# Design review: an antibody Fv against a HigA family antidote protein

The target is the HigA family addiction module antidote protein from Lactobacillaceae.

Target sequence: MRKIPTTKIGEVLTDEFMKPLGISEDSLATKLNIPTDKVKSILQDNLVITPDLSARLGRLFGVSRNYFLKLQEDIIRRKTTDQL

Starting Fv, numbered sequentially along each chain: VH: EVQLVESGPALVKPTQTLTLTCSFSGFSLSTSGVQVSWIRQPPGKALEWLALIYIGRRKTYITYSSSLKTRLTISKDTSKSQVVLTMTNMDPVDTATYYCARPDLKNFSSEQAFDLWGRGTLVTVSS VL: QPVLTQPPSASGTPGQRVTISCSGSSSIIGDNPVSWYQQVPGTAPKLLIYGNNKRPSGVPDRFSGSKSATSASLAISGLQSEDEADYYCAAKPGILTQERVFGGGTKLTVL

Predicted structure:
């Protein structure tokens, strides 16, 4: 069985949002009103995206409030399917 | 070594369309997350940012100067490792040195700054 | 209208410290990182400062940057004759755009 590379939240946030807009980790932390260490954890995929965080990210980036939650759910679902 | 080289006509007549090419060496335009801006400088005047193309893993992002957006088109040619800028309806006030420049993508802070520049190409728009 | 304003000229003698200012609105300078470029006449700009106060590799530590809510500053200590150049500040006019605004430039003369 050939595994397809799994998209990660940190990659999407970095490559589809932060880099295209030129947003630094510090600027993102300020705009989300969270510590920079928490932003680093999100980008390293070491933090579970909460509904509140997804809503803040959606408001900031002009996507739906559930965009990052749905992305996270899809990633979890793919990992579960690959293990089966 | 990574290099950017601008190419295009040295002379353009008013109303013509300018086409400029930024060629890369030392890396590929593939899924590496390449970002290129065009910046111009009229003789003796300030730098003016024109357009940016960011080549993401899933899609390409484009931003234009809000004052010039109706005249600008930026695109990529991945097979040739080139970024192309087109500017319509050229006028003598558009005479400038045109640069392509790239932010360092290895550091998020520097993504808002241009650390690699081409040498520039002078475009003169004569009546 | 978001504008970055620099003095058109500055001067100093070798060994002195010179400061070049860049003024703008808090929505530009306050909200976005400021970068500084050096341009020797006839050459492409060279990045001196990014992220308000960080130096890329190869830029001497006698170049430094700082900012407040409405002003950014480039400082050059131990001024040398090769520092004679044009200096530009730049920033984004908003957080959600890759558009850039450059200051009008400052011509630094080393006396």
């Amino acid at each position: 069985m050939r595994k397809i590379p799994t998209t990660k939240i940190g990659e999407v946030l970095t490559d589809e949002f932060m880099k295209p807009l030129g947003i630094s980790e510090d600027s993102l932390a300020t705009k989300l009103n969270i510590p920079t260490d928490k932003v680093k954890s999100i980008l390293q995929d070491n933090l579970v995206i909460t509904p509140d965080l997804s809503a803040r990210l959606g408001r900031l980036f002009g996507v739906s409030r559930n965009y990052f939650l749905k992305l996270q759910e899809d990633i979890i679902r793919r990992k579960t399917t690959d293990q089966l | 070594e990574v290099q950017l080289v601008e190419s295009g006509p040295a002379l353009v007549k008013p109303t013509q369309t300018l086409t400029l090419t930024c060629s890369f060496s030392g890396f590929s335009l593939s899924t590496s997350g390449v970002q290129v801006s065009w910046i111009r400088q009229p003789p003796g005047k300030a730098l003016e940012w024109l357009a940016l193309i960011y080549i993401g893993r899933r899609k390409t992002y484009i931003t234009y100067s809000s004052s010039l957006k109706t005249r600008l088109t930026i695109s990529k040619d991945t097979s040739k490792s080139q970024v192309v800028l087109t500017m319509t309806n050229m006028d003598p006030v558009d005479t400038a040195t045109y640069y392509c420049a790239r932010p360092d993508l290895k550091n998020f802070s520097s993504e808002q700054a241009f650390d690699l520049w081409g040498r520039g190409t002078l475009v003169t728009v004569s009546s | 209208q978001p504008v970055l304003t620099q003095p058109p000229s500055a001067s100093g003698t070798p060994g002195q410290r010179v400061t070049i200012s860049c003024s703008g609105s808090s929505s530009i300078i306050g909200d976005n990182p400021v970068s500084w470029y050096q341009q020797v006449p006839g050459t492409a700009p060279k990045l001196l400062i990014y992220g308000n106060n960080k130096r890329p590799s190869g830029v001497p530590d006698r170049f430094s940057g700082s900012k407040s809510a409405t002003s950014a500053s480039l400082a050059i200590s131990g001024l040398q004759s090769e520092d004679e150049a044009d200096y530009y500040c730049a920033a984004k006019p908003g957080i959600l755009t890759q558009e850039r605004v450059f200051g009008g430039g400052t011509k630094l003369t080393v006396l």

All structures and outcomes here are computed predictions, and none is confirmed by experiment.

## CDR-H3 and CDR-L3

Trial 1 combines heavy-chain E111Y with light-chain I95T. By the model's reckoning, the variant is a stronger binder than the starting design. In CDR-H3, E111 has no stable partner, whereas Y111 lies against target M18, K19, G22 and I23, a stretch that plausibly suits a ring better than a carboxylate. In CDR-L3, T95 keeps target I23 and trades K31 for L60 and F61. Heavy-chain F108 also gains a backbone-to-backbone hydrogen bond with target E25. Neither change is tested alone, and both enter the working design.

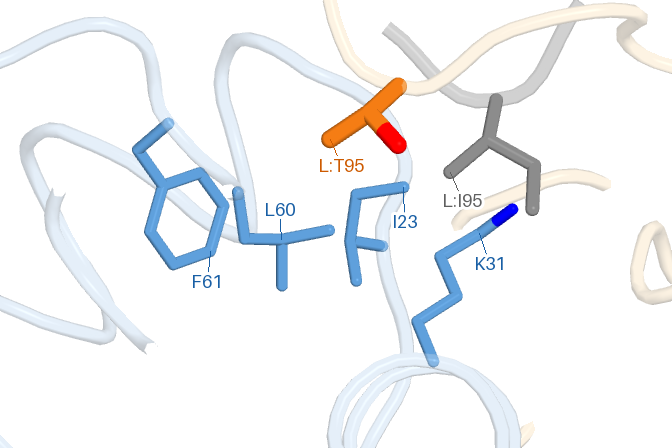
Light-chain I95T, with the old side chain in gray, the new one in orange, and target I23, K31, L60 and F61 in blue. These views use one predicted model apiece and draw its polar contacts as dashes; some don't hold up in repeat predictions, and the text doesn't count them.

## CDR-H2 and CDR-H3

Trial 2 makes heavy-chain R57I, which seems from the prediction to be strongly unfavorable to binding. In the working design, this CDR-H2 arginine forms salt bridges with E11 and D15 on a target helix. The variant cannot be placed on the target reliably, so there are no new contacts to explain the loss. The arginine stays.

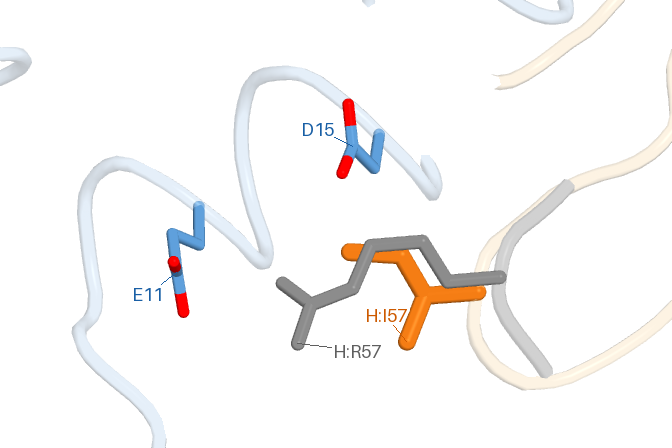
Heavy-chain R57I with target E11 and D15.

Trial 3 tests heavy-chain K59R, and the computed verdict is beneficial. Neither lysine nor arginine makes a lasting contact with the target from this CDR-H2 position, so the contacts do not explain the gain. An indirect effect on the loop is possible. R59 joins the working design.

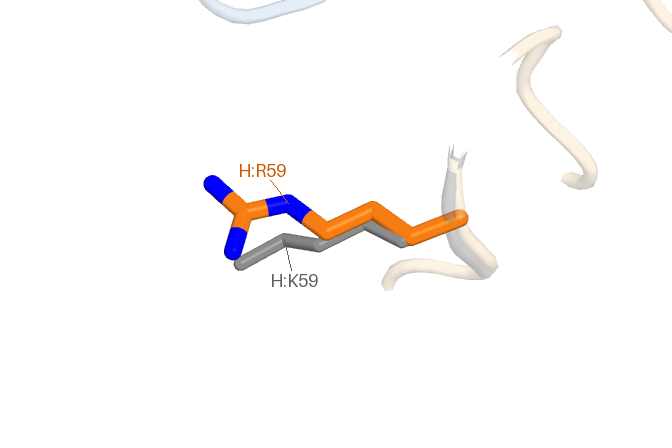
Heavy-chain K59R, with no target residue near enough to be drawn.

Trial 4 introduces heavy-chain F108Y, and the model reckons it a far weaker binder than the working design. In CDR-H3, F108 rests against target E25, and their backbones share a hydrogen bond. Tyrosine adds only a hydroxyl, yet the variant has no dependable bound position, leaving the cause unclear. The change is set aside.

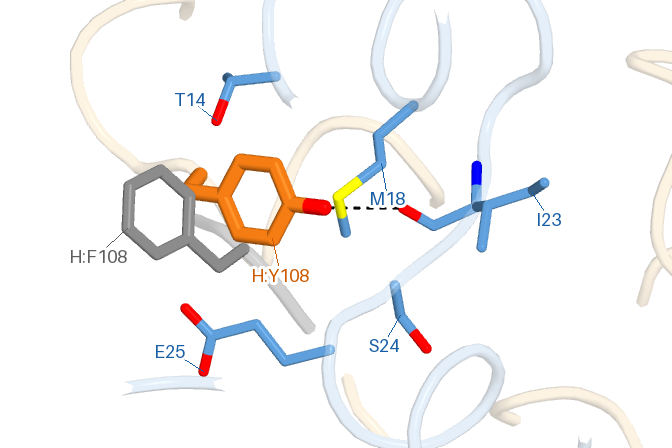
Heavy-chain F108Y with target T14, M18, I23, S24 and E25.

Trial 5 repeats heavy-chain R57I, now with heavy-chain R59 present, and it again appears strongly unfavorable to predicted binding. The salt bridge to target E11 gives way to simple contact with D15, and heavy-chain F108 loses its backbone bond to target E25. A branched hydrocarbon beside acidic residues is probably a poor match. The working design is unchanged.

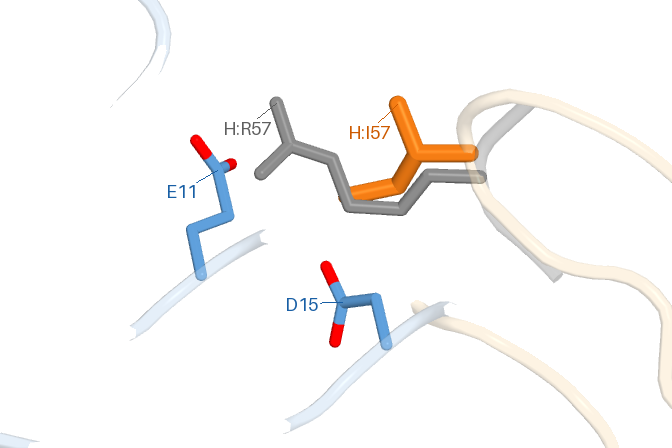
Heavy-chain R57I beside target E11 and D15.

Trial 6 combines heavy-chain Y54H, R58Y and S109E, and the predicted verdict is severely detrimental. H54 keeps target P20 but loses K19. Y58 exchanges the salt bridge with target E16 for contact with T7 and L71, while E109 loses the serine's faint touch on target S24 and D26. The Fv shifts on the target, and heavy-chain Q35 and F108 lose their hydrogen bonds to its backbone. No single change can be blamed, and none is kept.

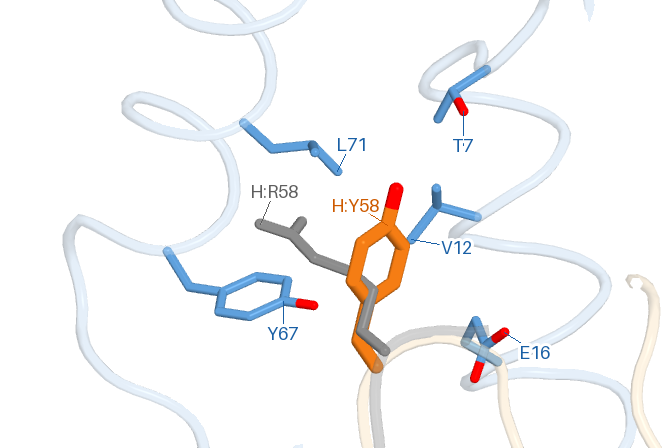
Heavy-chain R58Y, with the old binder laid onto the new pose, near target T7, V12, E16, Y67 and L71.

## CDR-H3 and the light-chain loops

Trial 7 brings together heavy-chain F108Y and S109D and the light-chain reversion T95I. By the model's reckoning, this variant binds more strongly than the working design. Where F108 engages only target E25, Y108 hydrogen-bonds to target T14 and nestles among M18, S24, E25 and L43, using both hydroxyl and ring. D109, like the serine before it, only grazes the target. I95 leaves target L60 and F61 for I23, S27 and K31.

Nearby, heavy-chain Q112 and light-chain D31 gain hydrogen bonds to target G22 and S27 respectively, and light-chain P33 meets target S24. Since F108Y alone fares badly in trial 4, the tyrosine seems to depend on one or both companions. All three changes are carried forward.

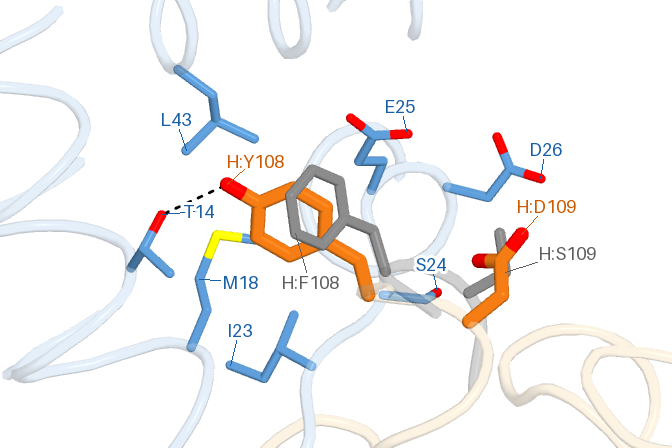
Heavy-chain F108Y and S109D with target T14, M18, I23, S24, E25, D26 and L43.

Trial 8 makes heavy-chain R59K and Y111A with light-chain D31E, a set that looks highly unfavorable to binding in the model. The variant has no trustworthy placement. Alanine removes the ring that covers target M18, K19 and G22, lysine undoes the change from trial 3, and glutamate lengthens a CDR-L1 residue whose backbone bonds to target S27. Any of these could contribute, and all are dropped.

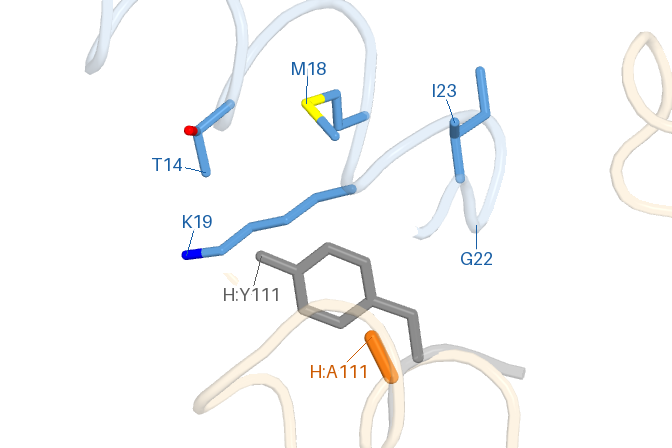
Heavy-chain Y111A, with the variant laid onto the earlier design's pose, near target T14, M18, K19, G22 and I23.

Trial 9 pairs heavy-chain Y108W with Y111F, and the computed verdict is heavily detrimental. W108 hydrogen-bonds to target E25 instead of T14, gains K19, and loses S24 and L43. F111 keeps target K19 but loses M18 and G22. The bulkier indole may fit poorly and unsettle the neighboring ring, though this pair alone cannot show that. Both tyrosines stay.

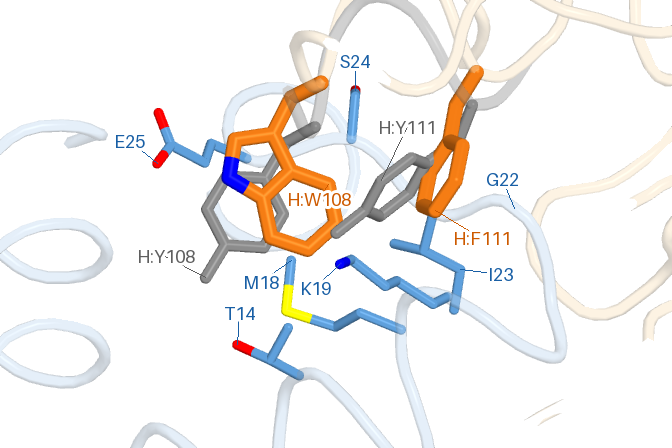
Heavy-chain Y108W and Y111F with target T14, M18, K19, G22, I23, S24 and E25.

## The CDR-H2 arginines

Trial 10 makes heavy-chain R58K, and the model rates it about as good a binder as the working design. Arginine lies against target E16 and forms a salt bridge with it, while lysine only brushes that residue. The close pairing seems dispensable, at least while a positive charge remains nearby. R58 is retained.

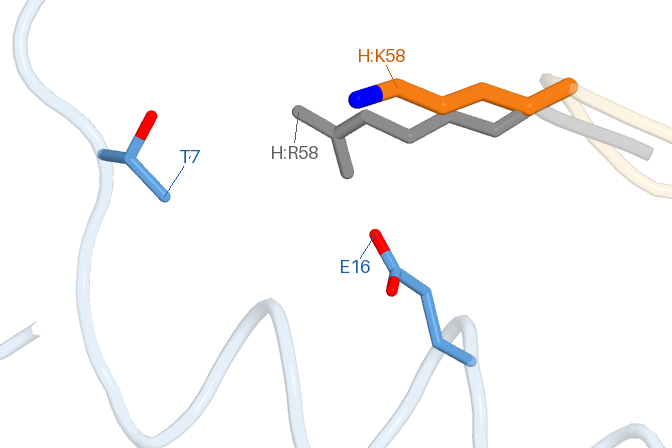
Heavy-chain R58K with target T7 and E16.

Trial 11 places heavy-chain R57S in the working design, where it seems inconsequential for predicted binding. Serine gives up the salt bridge to target E11 and makes only marginal contact with E16. This suggests that the R57I penalty comes from isoleucine itself, perhaps its branching or hydrophobicity, more than from the missing charge. R57 stays.

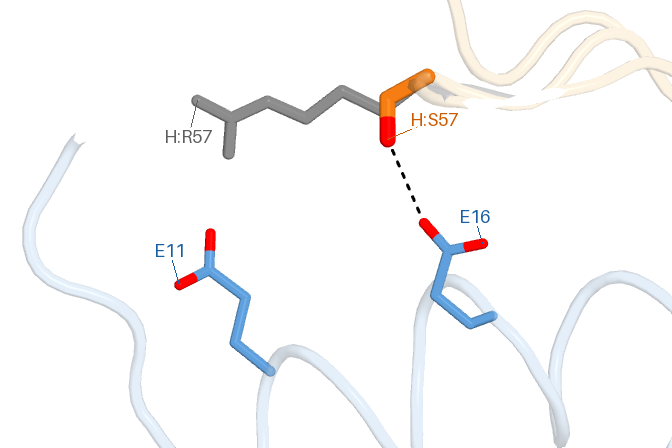
Heavy-chain R57S with target E11 and E16.

## CDR-L1 beside target S24

Trial 12 tests light-chain P33T, and the predicted verdict is detrimental. Proline sits against target S24, which threonine scarcely reaches. A new salt bridge from light-chain D31 to target K31 and a contact from light-chain L96 to target F61 do not compensate. Proline may supply both a snug surface and a restrained loop backbone, and it is kept.

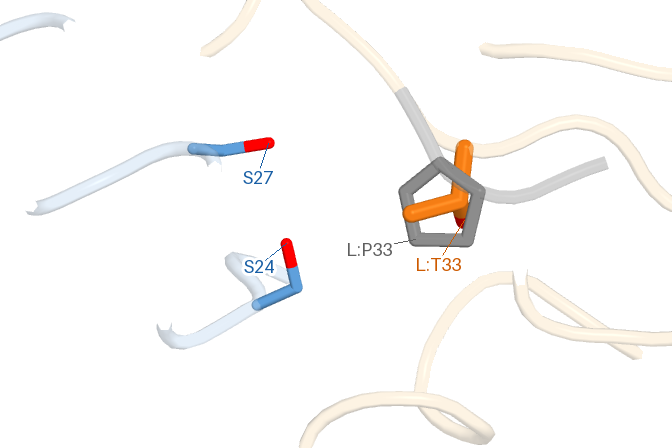
Light-chain P33T with target S24 and S27.

Trial 13 combines heavy-chain R59S with light-chain P33S, giving what the model reckons a weaker binder. S33 only skims target S24 and S27, and heavy-chain position 59 still has no stable partner. Heavy-chain Y61 also loses its hydrogen bond to target E16. The result fits a preference for proline, but losing R59 may matter too. Neither change is adopted.

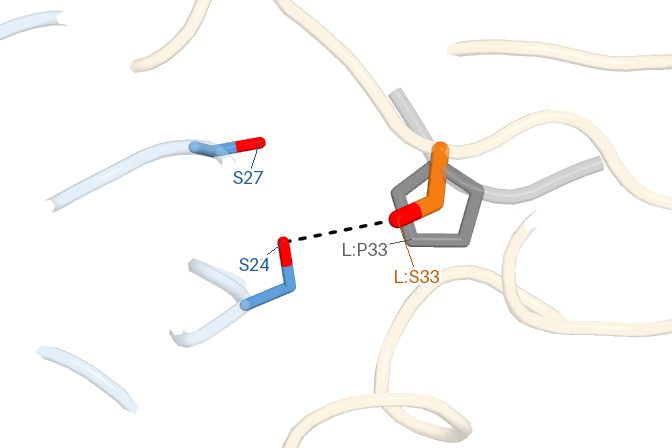
Light-chain P33S with target S24 and S27.

## The heavy-chain aromatics and their neighbors

Trial 14 makes heavy-chain Y108F and Y111A, which together seem very unfavorable to modelled binding. F108 keeps the tyrosine's neighbors and adds target K19, but cannot hydrogen-bond to T14. A111 loses hold of target M18, K19 and G22, and heavy-chain Q35 loses its bond to the target K19 backbone. The missing ring is a likely cause, although its effect is not separated from that of the missing hydroxyl. The working design stands.

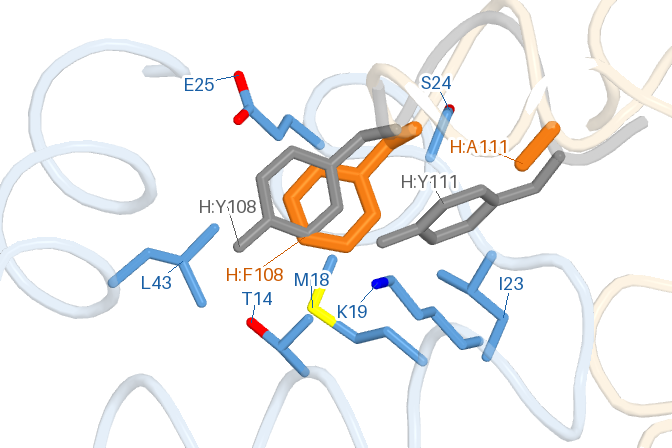
Heavy-chain Y108F and Y111A with target T14, M18, K19, I23, S24, E25 and L43.

Trial 15 tests heavy-chain Y111F alone, and the computed verdict is inconsequential. Phenylalanine covers target M18, K19 and G22 just as tyrosine does, so the ring appears to matter more than the hydroxyl. This also points to Y108W, alone or in combination, as the source of the loss in trial 9. Y111 remains.

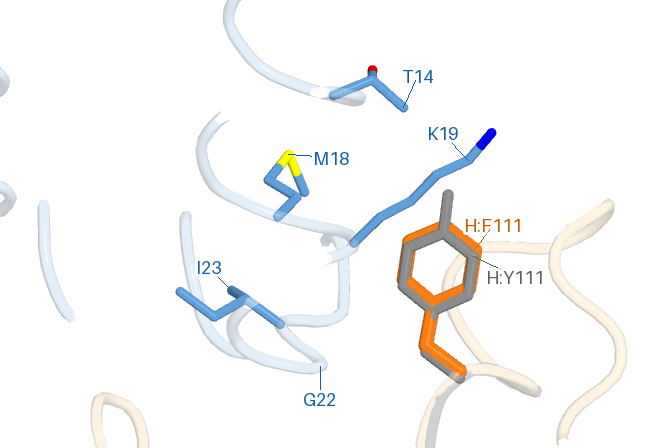
Heavy-chain Y111F with target T14, M18, K19, G22 and I23.

Trial 16 combines heavy-chain Y54F, Y61N and Y111F, and the variant is predicted to bind about as well as the working design. F54 preserves contact with target K19 and P20, and F111 with target M18, K19 and G22. N61 still meets target P20 but loses the hydrogen bond to E16. The links from heavy-chain Q35 to target K19 and from heavy-chain R57 to target E11 also disappear, suggesting that these polar contacts are not essential here. Nothing is carried forward.

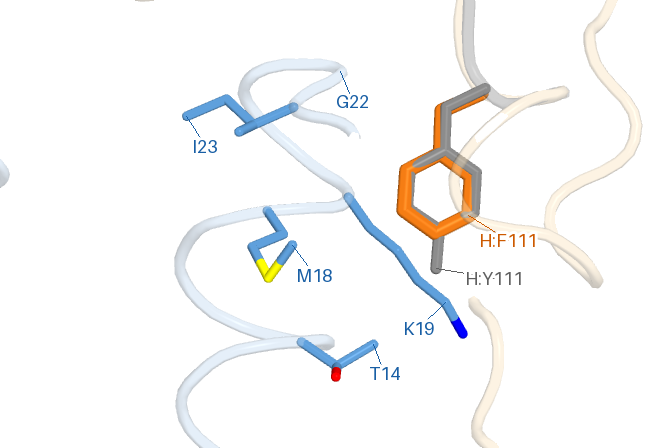
Heavy-chain Y111F beside target T14, M18, K19, G22 and I23.

Trial 17 pairs heavy-chain Y61F with Y108N, which appears unfavorable to binding in the prediction. Heavy-chain F61 touches target E16 and P20 without a hydrogen bond. N108 bonds to target E25 and keeps M18 and S24, but no longer reaches T14 or L43. Since trial 16 tolerates losing the bond to target E16, the shorter side chain at 108 is the likelier cause. Both changes are discarded.

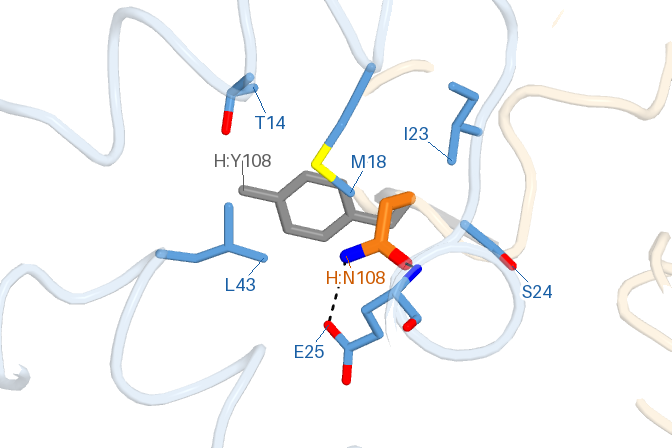
Heavy-chain Y108N with target T14, M18, I23, S24, E25 and L43.

Trial 18 makes heavy-chain D109N and Y111F, and the modelled verdict is detrimental. F111 keeps the ring's contacts, while N109 grazes target S24 and loses the aspartate's slight contact with E25. Heavy-chain Y108 and light-chain P33 lose their packing against target S24, and light-chain L96 leaves target L60. Because Y111F alone is neutral, D109N is implicated, perhaps because the charge helps position the loop. Neither change is kept.

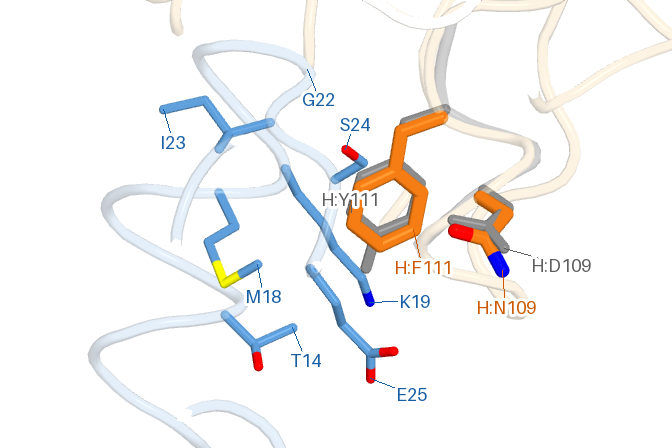
Heavy-chain Y111F and D109N with target T14, M18, K19, G22, I23, S24 and E25.

## The whole interface

The best design is the one from trial 7. It is predicted to be far better than the start, with moderate confidence in the modelled interface. It carries heavy-chain K59R, F108Y, S109D and E111Y, and its light chain is back to the starting sequence.

Final Fv: VH: EVQLVESGPALVKPTQTLTLTCSFSGFSLSTSGVQVSWIRQPPGKALEWLALIYIGRRRTYITYSSSLKTRLTISKDTSKSQVVLTMTNMDPVDTATYYCARPDLKNYDSYQAFDLWGRGTLVTVSS VL: QPVLTQPPSASGTPGQRVTISCSGSSSIIGDNPVSWYQQVPGTAPKLLIYGNNKRPSGVPDRFSGSKSATSASLAISGLQSEDEADYYCAAKPGILTQERVFGGGTKLTVL

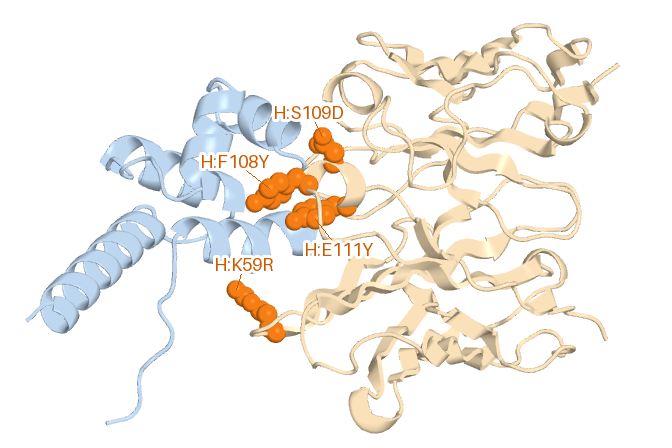
The final complex, with the target in pale blue, the binder in pale orange, and side chains that differ from the start as orange spheres.

The predictions favor a binder that lays CDR-H3 rings over the target from T14 to E25. Heavy-chain 111 takes tyrosine or phenylalanine. Heavy-chain 108 does best as a tyrosine reaching target T14 and L43, but that is seen only alongside heavy-chain D109 and light-chain I95. Light-chain P33 is preferred against target S24. Heavy-chain R59 and D109 appear to help despite little or no direct contact.

Around this center, heavy-chain Y54 and Y61 meet target P20, while light-chain K92 and Q98, both untested, hydrogen-bond to the target backbone between K19 and G22. CDR-H2 has some latitude, accepting serine at 57, lysine at 58, or phenylalanine at 54 with asparagine at 61.

The predictions argue against isoleucine at heavy-chain 57 and threonine at light-chain 33. On the evidence of combined changes only, they also discourage alanine at heavy-chain 111, tryptophan or asparagine at 108, asparagine at 109, the heavy-chain set of Y54H, R58Y and S109E, and serine at light-chain 33.